# Mutating a nanobody against a fungal AP complex mu/sigma subunit domain-containing protein

The target was a fungal AP complex mu/sigma subunit domain-containing protein, or possibly one domain of it: MISAFFIFNQKGEVLISRLYRTDLKRSIADVFRIQVISNSDVRSPIITLGSTSFFHVRVNNVYLMAVTKNNANAALVFEFIYKFMNIARSYFGKVDEESVRNNFVLIYELIDGKQPF

The starting nanobody, numbered sequentially rather than by an antibody scheme: QVQLVESGGGPVEAGGSLRLSCAASGRTLSNYTVAWFRQAPGKEREFLSVLHKSGAGSSIADSVKGRFTMSRDPAKITVYLQMNGLKPEDTAVYYCAASEAAYVIGPYEPSQWDDWGQGTQVTVSS

Computed backbone of the complex, before any changes:
Amino acid sequence: MISAFFIFNQKGEVLISRLYRTDLKRSIADVFRIQVISNSDVRSPIITLGSTSFFHVRVNNVYLMAVTKNNANAALVFEFIYKFMNIARSYFGKVDEESVRNNFVLIYELIDGKQPF
Amino acid sequence: QVQLVESGGGPVEAGGSLRLSCAASGRTLSNYTVAWFRQAPGKEREFLSVLHKSGAGSSIADSVKGRFTMSRDPAKITVYLQMNGLKPEDTAVYYCAASEAAYVIGPYEPSQWDDWGQGTQVTVSS
């Protein structure tokens, strides 16, 4: 189960924030910003710190990140991220900072299940 | 994290108006998405309004639409909630909440917000 979903620009600013669980703090995004965006040597698409895992995919000039707690199935988490990317491309052409900023409401509808994946 | 302080609450007669203010200690709110909530005695926090940092998708709850207006001052230091036509049902503690995200998805849910003020009491007498 995904606990949170974020979209960052190339500077590490949060464009989209969605917390699905009540015990996860938004400040968790700062961990990703420091560990991935500020670190040019990162090669793994998964960062695990304690019980929390950060799944990240770069596309164009944005980062997509899903946050999970214990026992998450990595294949299902990446399936969510790639399904989001495919559907978003079908609606607004490409996934980059400009497209995300122009389509916040649609992204809300997709991430909260108000549009079919 | 940002520390928020609400002000402008107090007693008011039914039909009256109040303007609430939200400010950040040591920072401006110019780079934050900001929301107003309220909590009446014995109830859950109720979403009132959001101004996303991006400017997109700003909204106000149906229960206060036409009576409450959310705005930012020109210097973007302070965020306001203008409340007109107040009713006894509007009696509550009013809270502001903030996020660094350009757009907060599901802003109606208190769990989307980590940074909260301590609240300001609004009491509307009949």

All structures and mutational effects described here were computed, not measured in an experiment.

## Val104→Ser

Val104, in the nanobody's CDR3, only grazed target Ser17. Replacing it with serine was predicted to destabilize the complex severely, and no reliable binding geometry emerged. So light a contact hardly explains that. Valine favors an extended backbone, however, and may have helped its neighbors Tyr103 and Ile105 hydrogen-bond to the target strand.

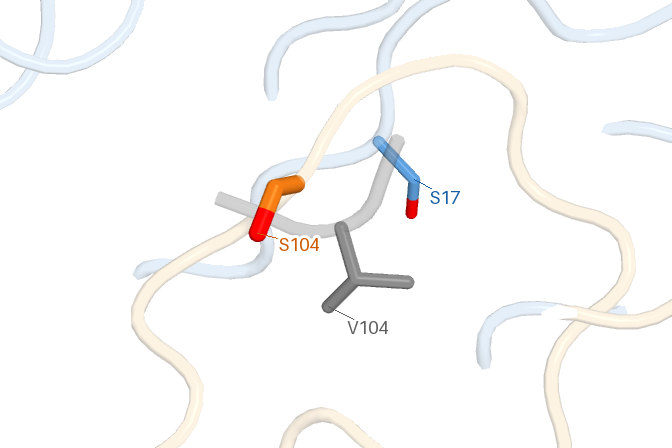
Val104→Ser beside target Ser17, with the old side chain in gray, the new one in orange and the target in blue. The close-ups each come from a single predicted structure, whose polar contacts are dashed; the text counts only contacts that most of the models share.

## Gln112→Ile

Further along CDR3, Gln112 lay against target Arg18 and Leu19 and hydrogen-bonded to the Leu19 backbone. Isoleucine was predicted to destabilize the complex greatly, so the starting sequence remained the current lead. The design could not be placed with confidence, plausibly because a hydrocarbon side chain cannot replace the amide's hydrogen bond.

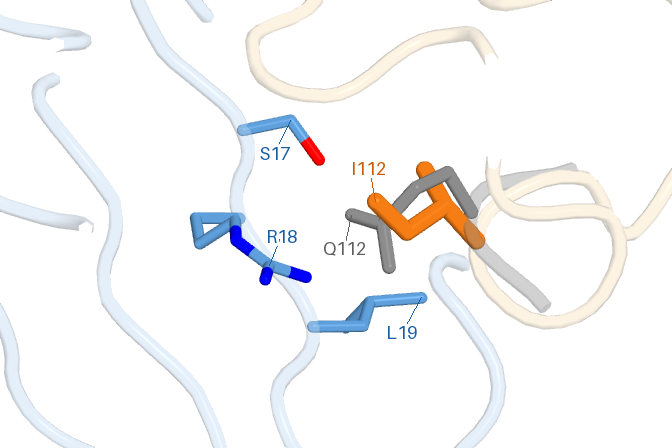
Gln112→Ile with target Ser17, Arg18 and Leu19.

## Ala102→Ile

Ala102 in CDR3 made a main-chain hydrogen bond with target Val14 and touched Leu15 and Phe104. The mutation to isoleucine was predicted to stabilize the complex, and this design became the current lead.

Ile102 kept those contacts and also reached target Glu13, which gained a salt bridge with Lys53 in CDR2. Elsewhere, nanobody Glu100 lost its salt bridge to target Arg26, and nanobody Asp114 lost its contact with target Lys25 and its hydrogen bond to the Arg26 backbone. Fuller packing by a larger, strand-favoring side chain, together with the new charge pair, probably outweighed those losses.

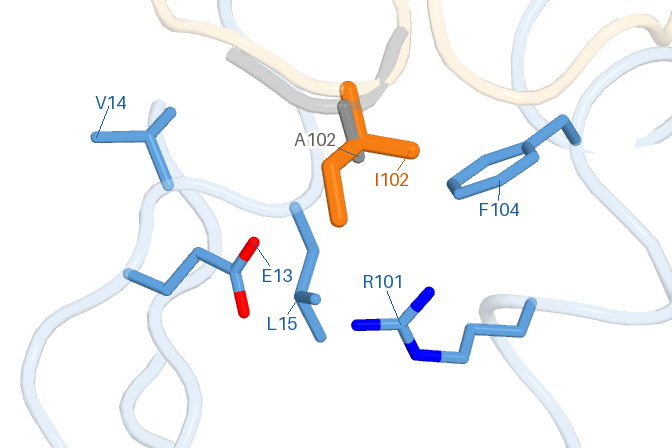
Ala102→Ile among target Glu13, Val14, Leu15 and Phe104.

## Ser54→Asn, Ser99→Tyr and Ile105→Val

Ser54 in CDR2 rested on target Phe104. In CDR3, Ser99 brushed target Ser17, while Ile105 paired with the Ser17 backbone and sat among target Ile16, Arg18, Ile107, Tyr108 and Ile111. Together, the mutations left predicted stability essentially unchanged and were not kept.

The nanobody shifted, leaving Asn54 without a steady partner and breaking the Lys53 salt bridge. Val105 kept the backbone pairing but lost target Ile16, Ile107 and Ile111. New contacts may have compensated: Tyr99 lay against target Arg26 and hydrogen-bonded to its backbone, nanobody Val104 and Val105 also reached Arg26, and nanobody Ala56 met target Phe104.

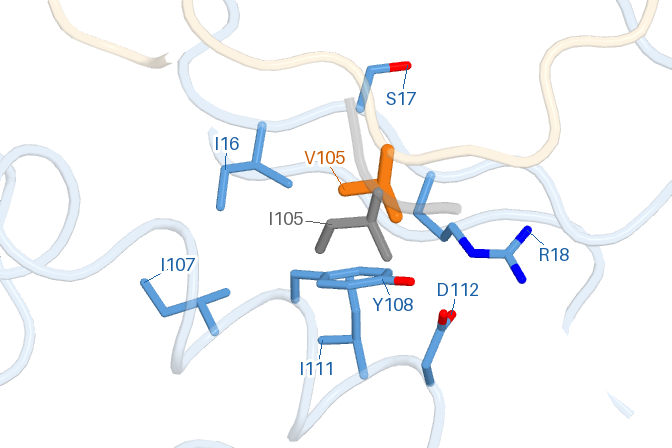
Ile105→Val with target Ile16, Ser17, Arg18, Ile107, Tyr108 and Ile111.

## Ala101→Gly, Tyr103→Phe and Gly106→Arg

Within CDR3, Ala101 touched target Val14, and Gly106 skimmed target Arg18 and Tyr108. Between them, Tyr103 paired with the backbone of target Leu15 and Ser17 and leaned on Phe104 and Tyr108. This combination was predicted to destabilize the complex strongly and gave no dependable pose. Glycine could have loosened the strand, or arginine could have been repelled by target Arg18, but neither effect could be separated from the loss of the tyrosine hydroxyl.

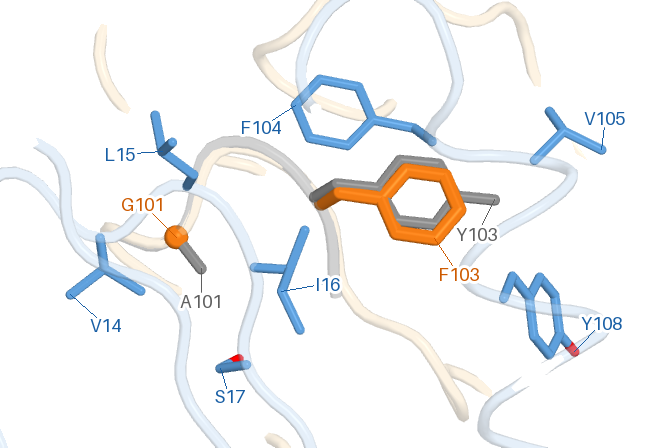
Tyr103→Phe and Ala101→Gly with target Val14 through Ser17, Phe104 and Tyr108.

## Glu100→Pro, Gly106→Val and Ser111→Asn

Glu100 in CDR3 formed a salt bridge with target Arg33 and touched Val14, although it lay near the like-charged Asp30. In the same loop, Gly106 made glancing contact with target Arg18 and Tyr108, as Ser111 did with Leu19 and Thr22. A large destabilization was predicted, and the binding mode became uncertain. Proline removes both a charge and a backbone NH, making it a reasonable suspect, though valine may also have crowded the space around position 106.

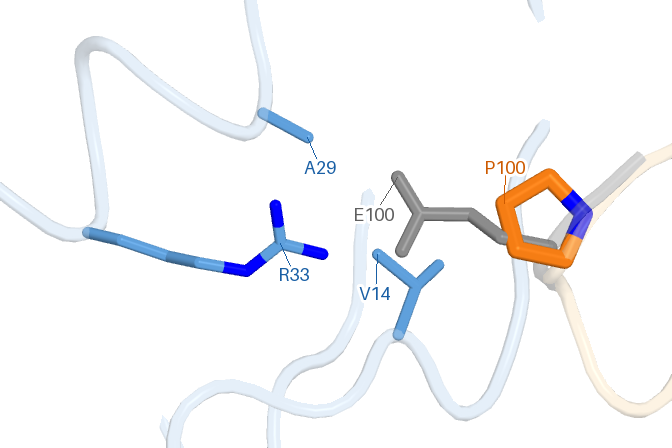
Glu100→Pro near target Val14, Ala29 and Arg33.

## Gly106→Trp, Tyr108→Asp and Gln112→Thr

Gly106 sat at the edge of target Arg18 and Tyr108, the nanobody's own Tyr108 grazed target Tyr108 and Asp112, and Gln112 held the backbone of target Leu19. Mutating these CDR3 residues together was predicted to destabilize the complex sharply. No trustworthy pose remained to show why. Threonine may have been too short for glutamine's hydrogen bond, tryptophan too bulky for a glycine site, or aspartate unwelcome near target Asp112.

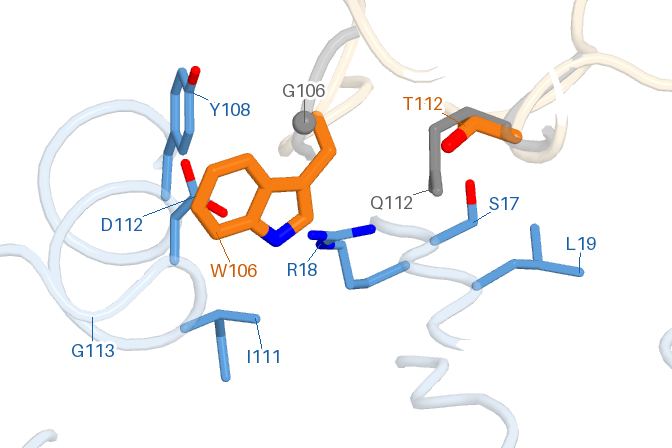
Gly106→Trp and Gln112→Thr with target Arg18, Leu19, Tyr108 and Asp112.

## Tyr108→Phe

This design removed only the hydroxyl of nanobody Tyr108, a residue in light contact with target Tyr108 and Asp112. The mutation was predicted to destabilize the complex. The new phenylalanine lay against target Phe117 instead, which suggests that the hydroxyl had helped position the ring, although the old contacts offer no clear explanation.

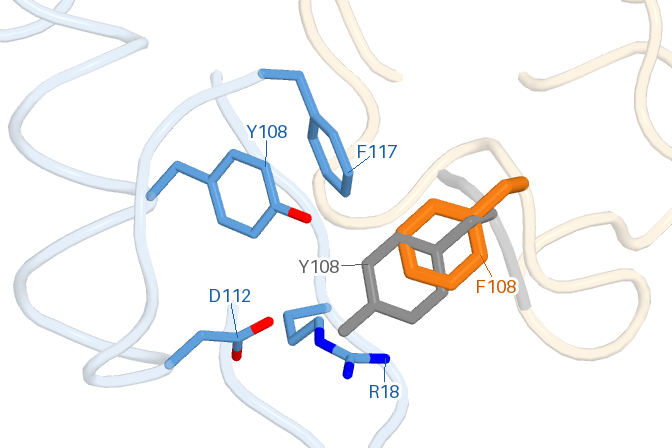
Nanobody Tyr108→Phe with target Arg18, Tyr108, Asp112 and Phe117.

## His52→Tyr, Ser54→Asn and Pro110→Thr

Neither His52 in CDR2 nor Pro110 in CDR3 had a persistent target contact, while Ser54 rested on target Phe104. The three mutations were predicted to stabilize the complex, and they joined Ile102 in the current lead.

Asn54 now hydrogen-bonded to target Glu13, and nanobody Ala56 settled against target Phe104. Tyr52 and Thr110 still had no steady partners. The new hydrogen bond is an attractive explanation, but Asn54 had not formed it in the earlier combination, and the other mutations may have contributed by reshaping their loops.

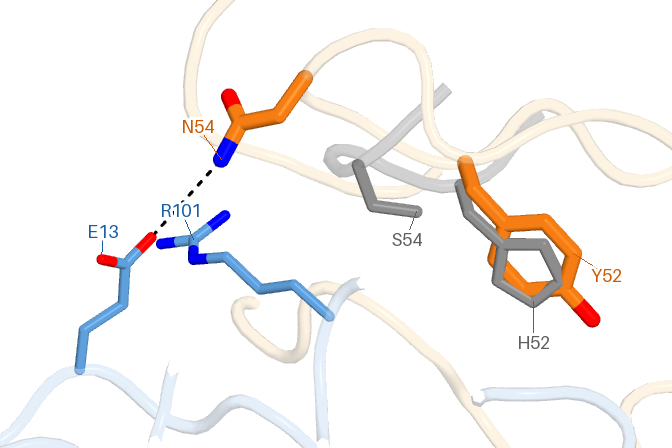
Ser54→Asn and His52→Tyr with target Glu13 and Arg101.

## Asn54→Gln, Glu100→Leu and Tyr103→Met

In the current lead, Asn54 bonded to target Glu13, Glu100 paired with target Arg33, and Tyr103 lay across target Ile16, Phe104 and Tyr108. Changing all three was predicted to destabilize the complex substantially.

Gln54 hydrogen-bonded to both target Glu13 and Arg101, but Leu100 merely brushed target Val14 and Arg26. Met103 preserved the backbone pairing while losing target Tyr108. The missing salt bridge and aromatic contact probably cost more than the extra hydrogen bond returned.

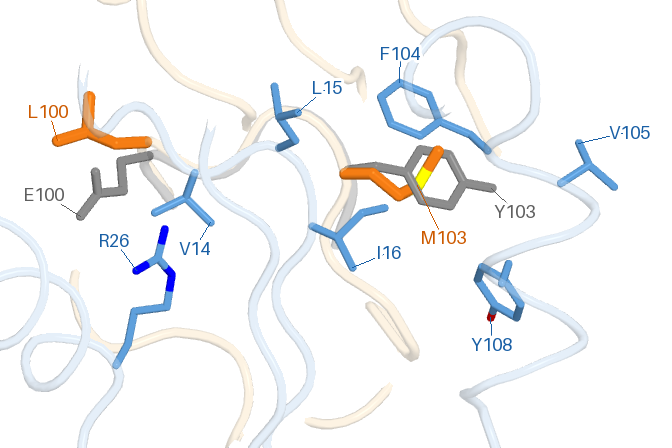
Tyr103→Met and Glu100→Leu with target Val14, Ile16, Arg26, Phe104 and Tyr108.

## Ile102→Leu, Ile105→Val and Gln112→Pro

Both CDR3 isoleucines paired with the target strand. Ile102 also contacted target Glu13, Leu15 and Phe104, and Ile105 the patch around target Ile16 and Ile111, while Gln112 bonded to target Leu19. The prediction was a severely destabilized complex, with no well-defined pose. Val105 had been tolerated in another combination, so suspicion falls more on proline, which cannot donate glutamine's hydrogen bond, or on leucine's different branching.

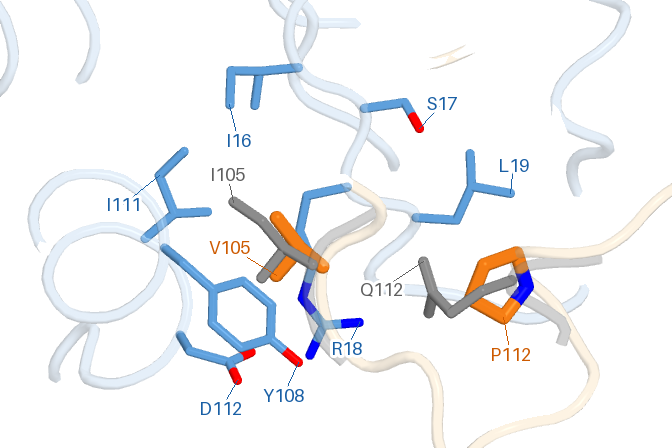
Ile105→Val and Gln112→Pro with target Ile16 through Leu19, Tyr108 and Ile111.

## Glu109→Asp

Glu109 in CDR3 formed a salt bridge with target Arg18. Shortening it by one methylene was predicted to destabilize the complex. Asp109 had no lasting target contact, presumably because its carboxylate fell short. Other contacts rearranged too: nanobody Ala56 and Ile102 lost target Phe104 as Tyr52 gained it, and nanobody Tyr103 lost target Tyr108.

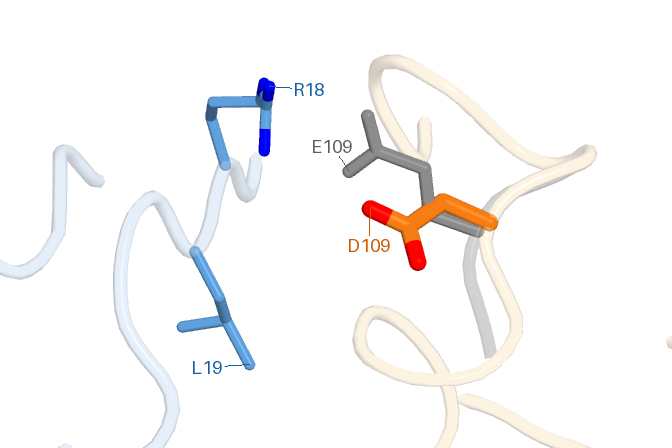
Glu109→Asp beside target Arg18 and Leu19.

## Ser99→Leu

Ser99, near the start of CDR3, had only a marginal contact with target Ser17. Leucine here was predicted to destabilize the complex greatly. It lay against target Arg26, while the neighboring Glu100 lost target Val14 and its salt bridge to Arg33. That indirect loss seems a likelier cause than bulk alone, since the earlier design containing Tyr99 had kept this bridge and been roughly neutral.

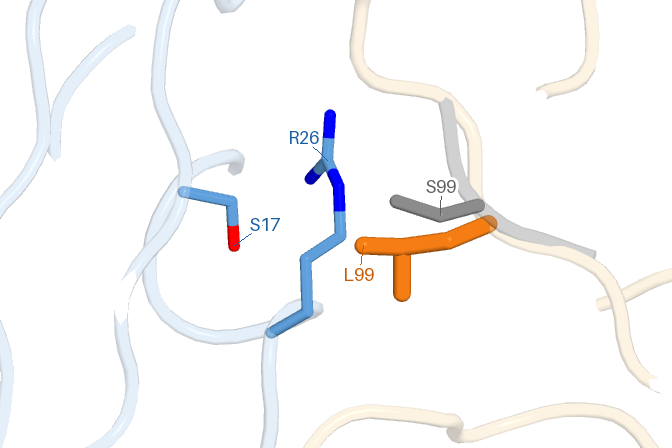
Ser99→Leu with target Ser17 and Arg26.

## Glu100→Trp

Here nanobody Glu100, which touched target Val14 and bridged to Arg33 close to Asp30, was mutated alone. Tryptophan was predicted to destabilize the complex strongly, and the nanobody found no convincing placement. As with the designs carrying proline or leucine here, the result suggests that the salt bridge was worth more than relief from Asp30, although the large ring may also have clashed.

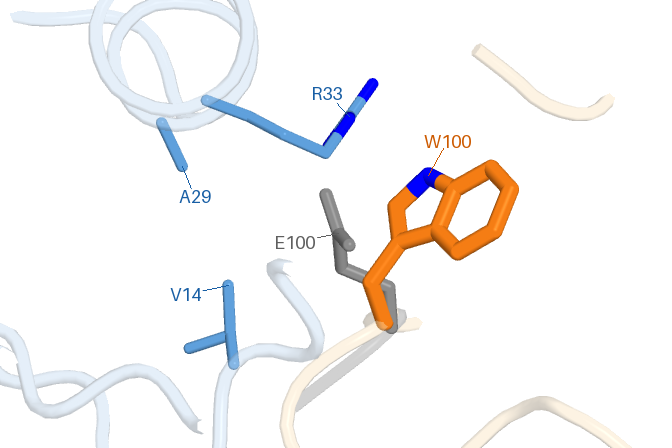
Glu100→Trp near target Val14, Ala29 and Arg33.

## Ile105→Glu

Nanobody Ile105 paired with the backbone of target Ser17 and nestled among Ile16, Arg18, Tyr108, Ile111 and Asp112. With glutamate in its place, a major destabilization was predicted, and no pose could be assigned reliably. Burying a carboxylate in a largely hydrophobic patch beside target Asp112 was probably too costly, even with Arg18 nearby.

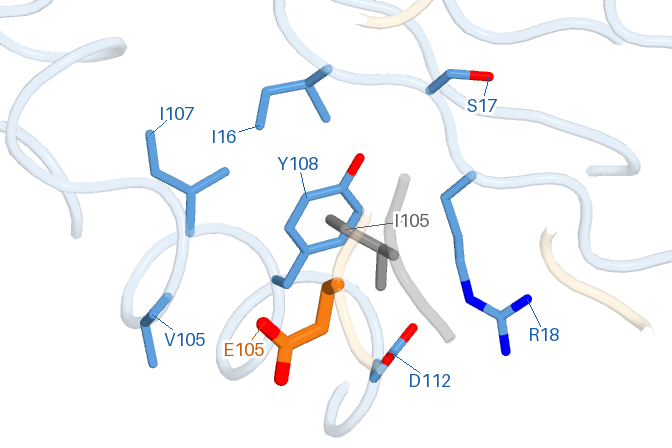
Ile105→Glu with target Ile16, Ser17, Arg18, Tyr108 and Asp112.

## The final design and what the target favors

The best design carried His52→Tyr, Ser54→Asn, Ala102→Ile and Pro110→Thr: QVQLVESGGGPVEAGGSLRLSCAASGRTLSNYTVAWFRQAPGKEREFLSVLYKNGAGSSIADSVKGRFTMSRDPAKITVYLQMNGLKPEDTAVYYCAASEAIYVIGPYETSQWDDWGQGTQVTVSS

Its complex was predicted to be far more stable than the starting one, with moderate confidence in the modelled interface.

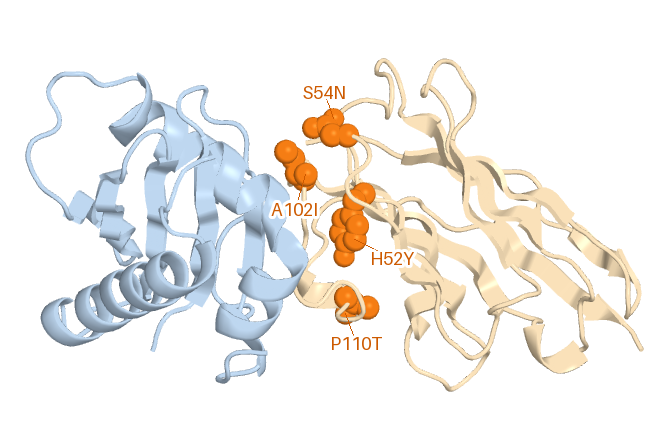
The whole final complex, with the target in pale blue, the nanobody in pale orange and the side chains that differ from the start as orange spheres.

The predictions favored a CDR3 whose backbone paired with the target from Val14 to Ser17. Along that stretch they preferred isoleucine at nanobody position 102 against target Leu15 and Phe104, tyrosine at 103 against the target's aromatic rings, valine over serine at 104, and a branched hydrophobic residue at 105.

Polar contacts flanked this core. The favored nanobody had Glu100 for target Arg33, the full length of Glu109 for target Arg18, and the Gln112 amide for the backbone of target Leu19. In CDR2, Lys53 and Asn54 engaged target Glu13, and Ala56 lay on target Phe104.

The predictions argued against removing or shortening the polar CDR3 anchors, or placing glutamate at nanobody position 105, leucine at 99 or phenylalanine at 108. Keeping Gly106 also looked prudent, although it was only ever replaced alongside other mutations.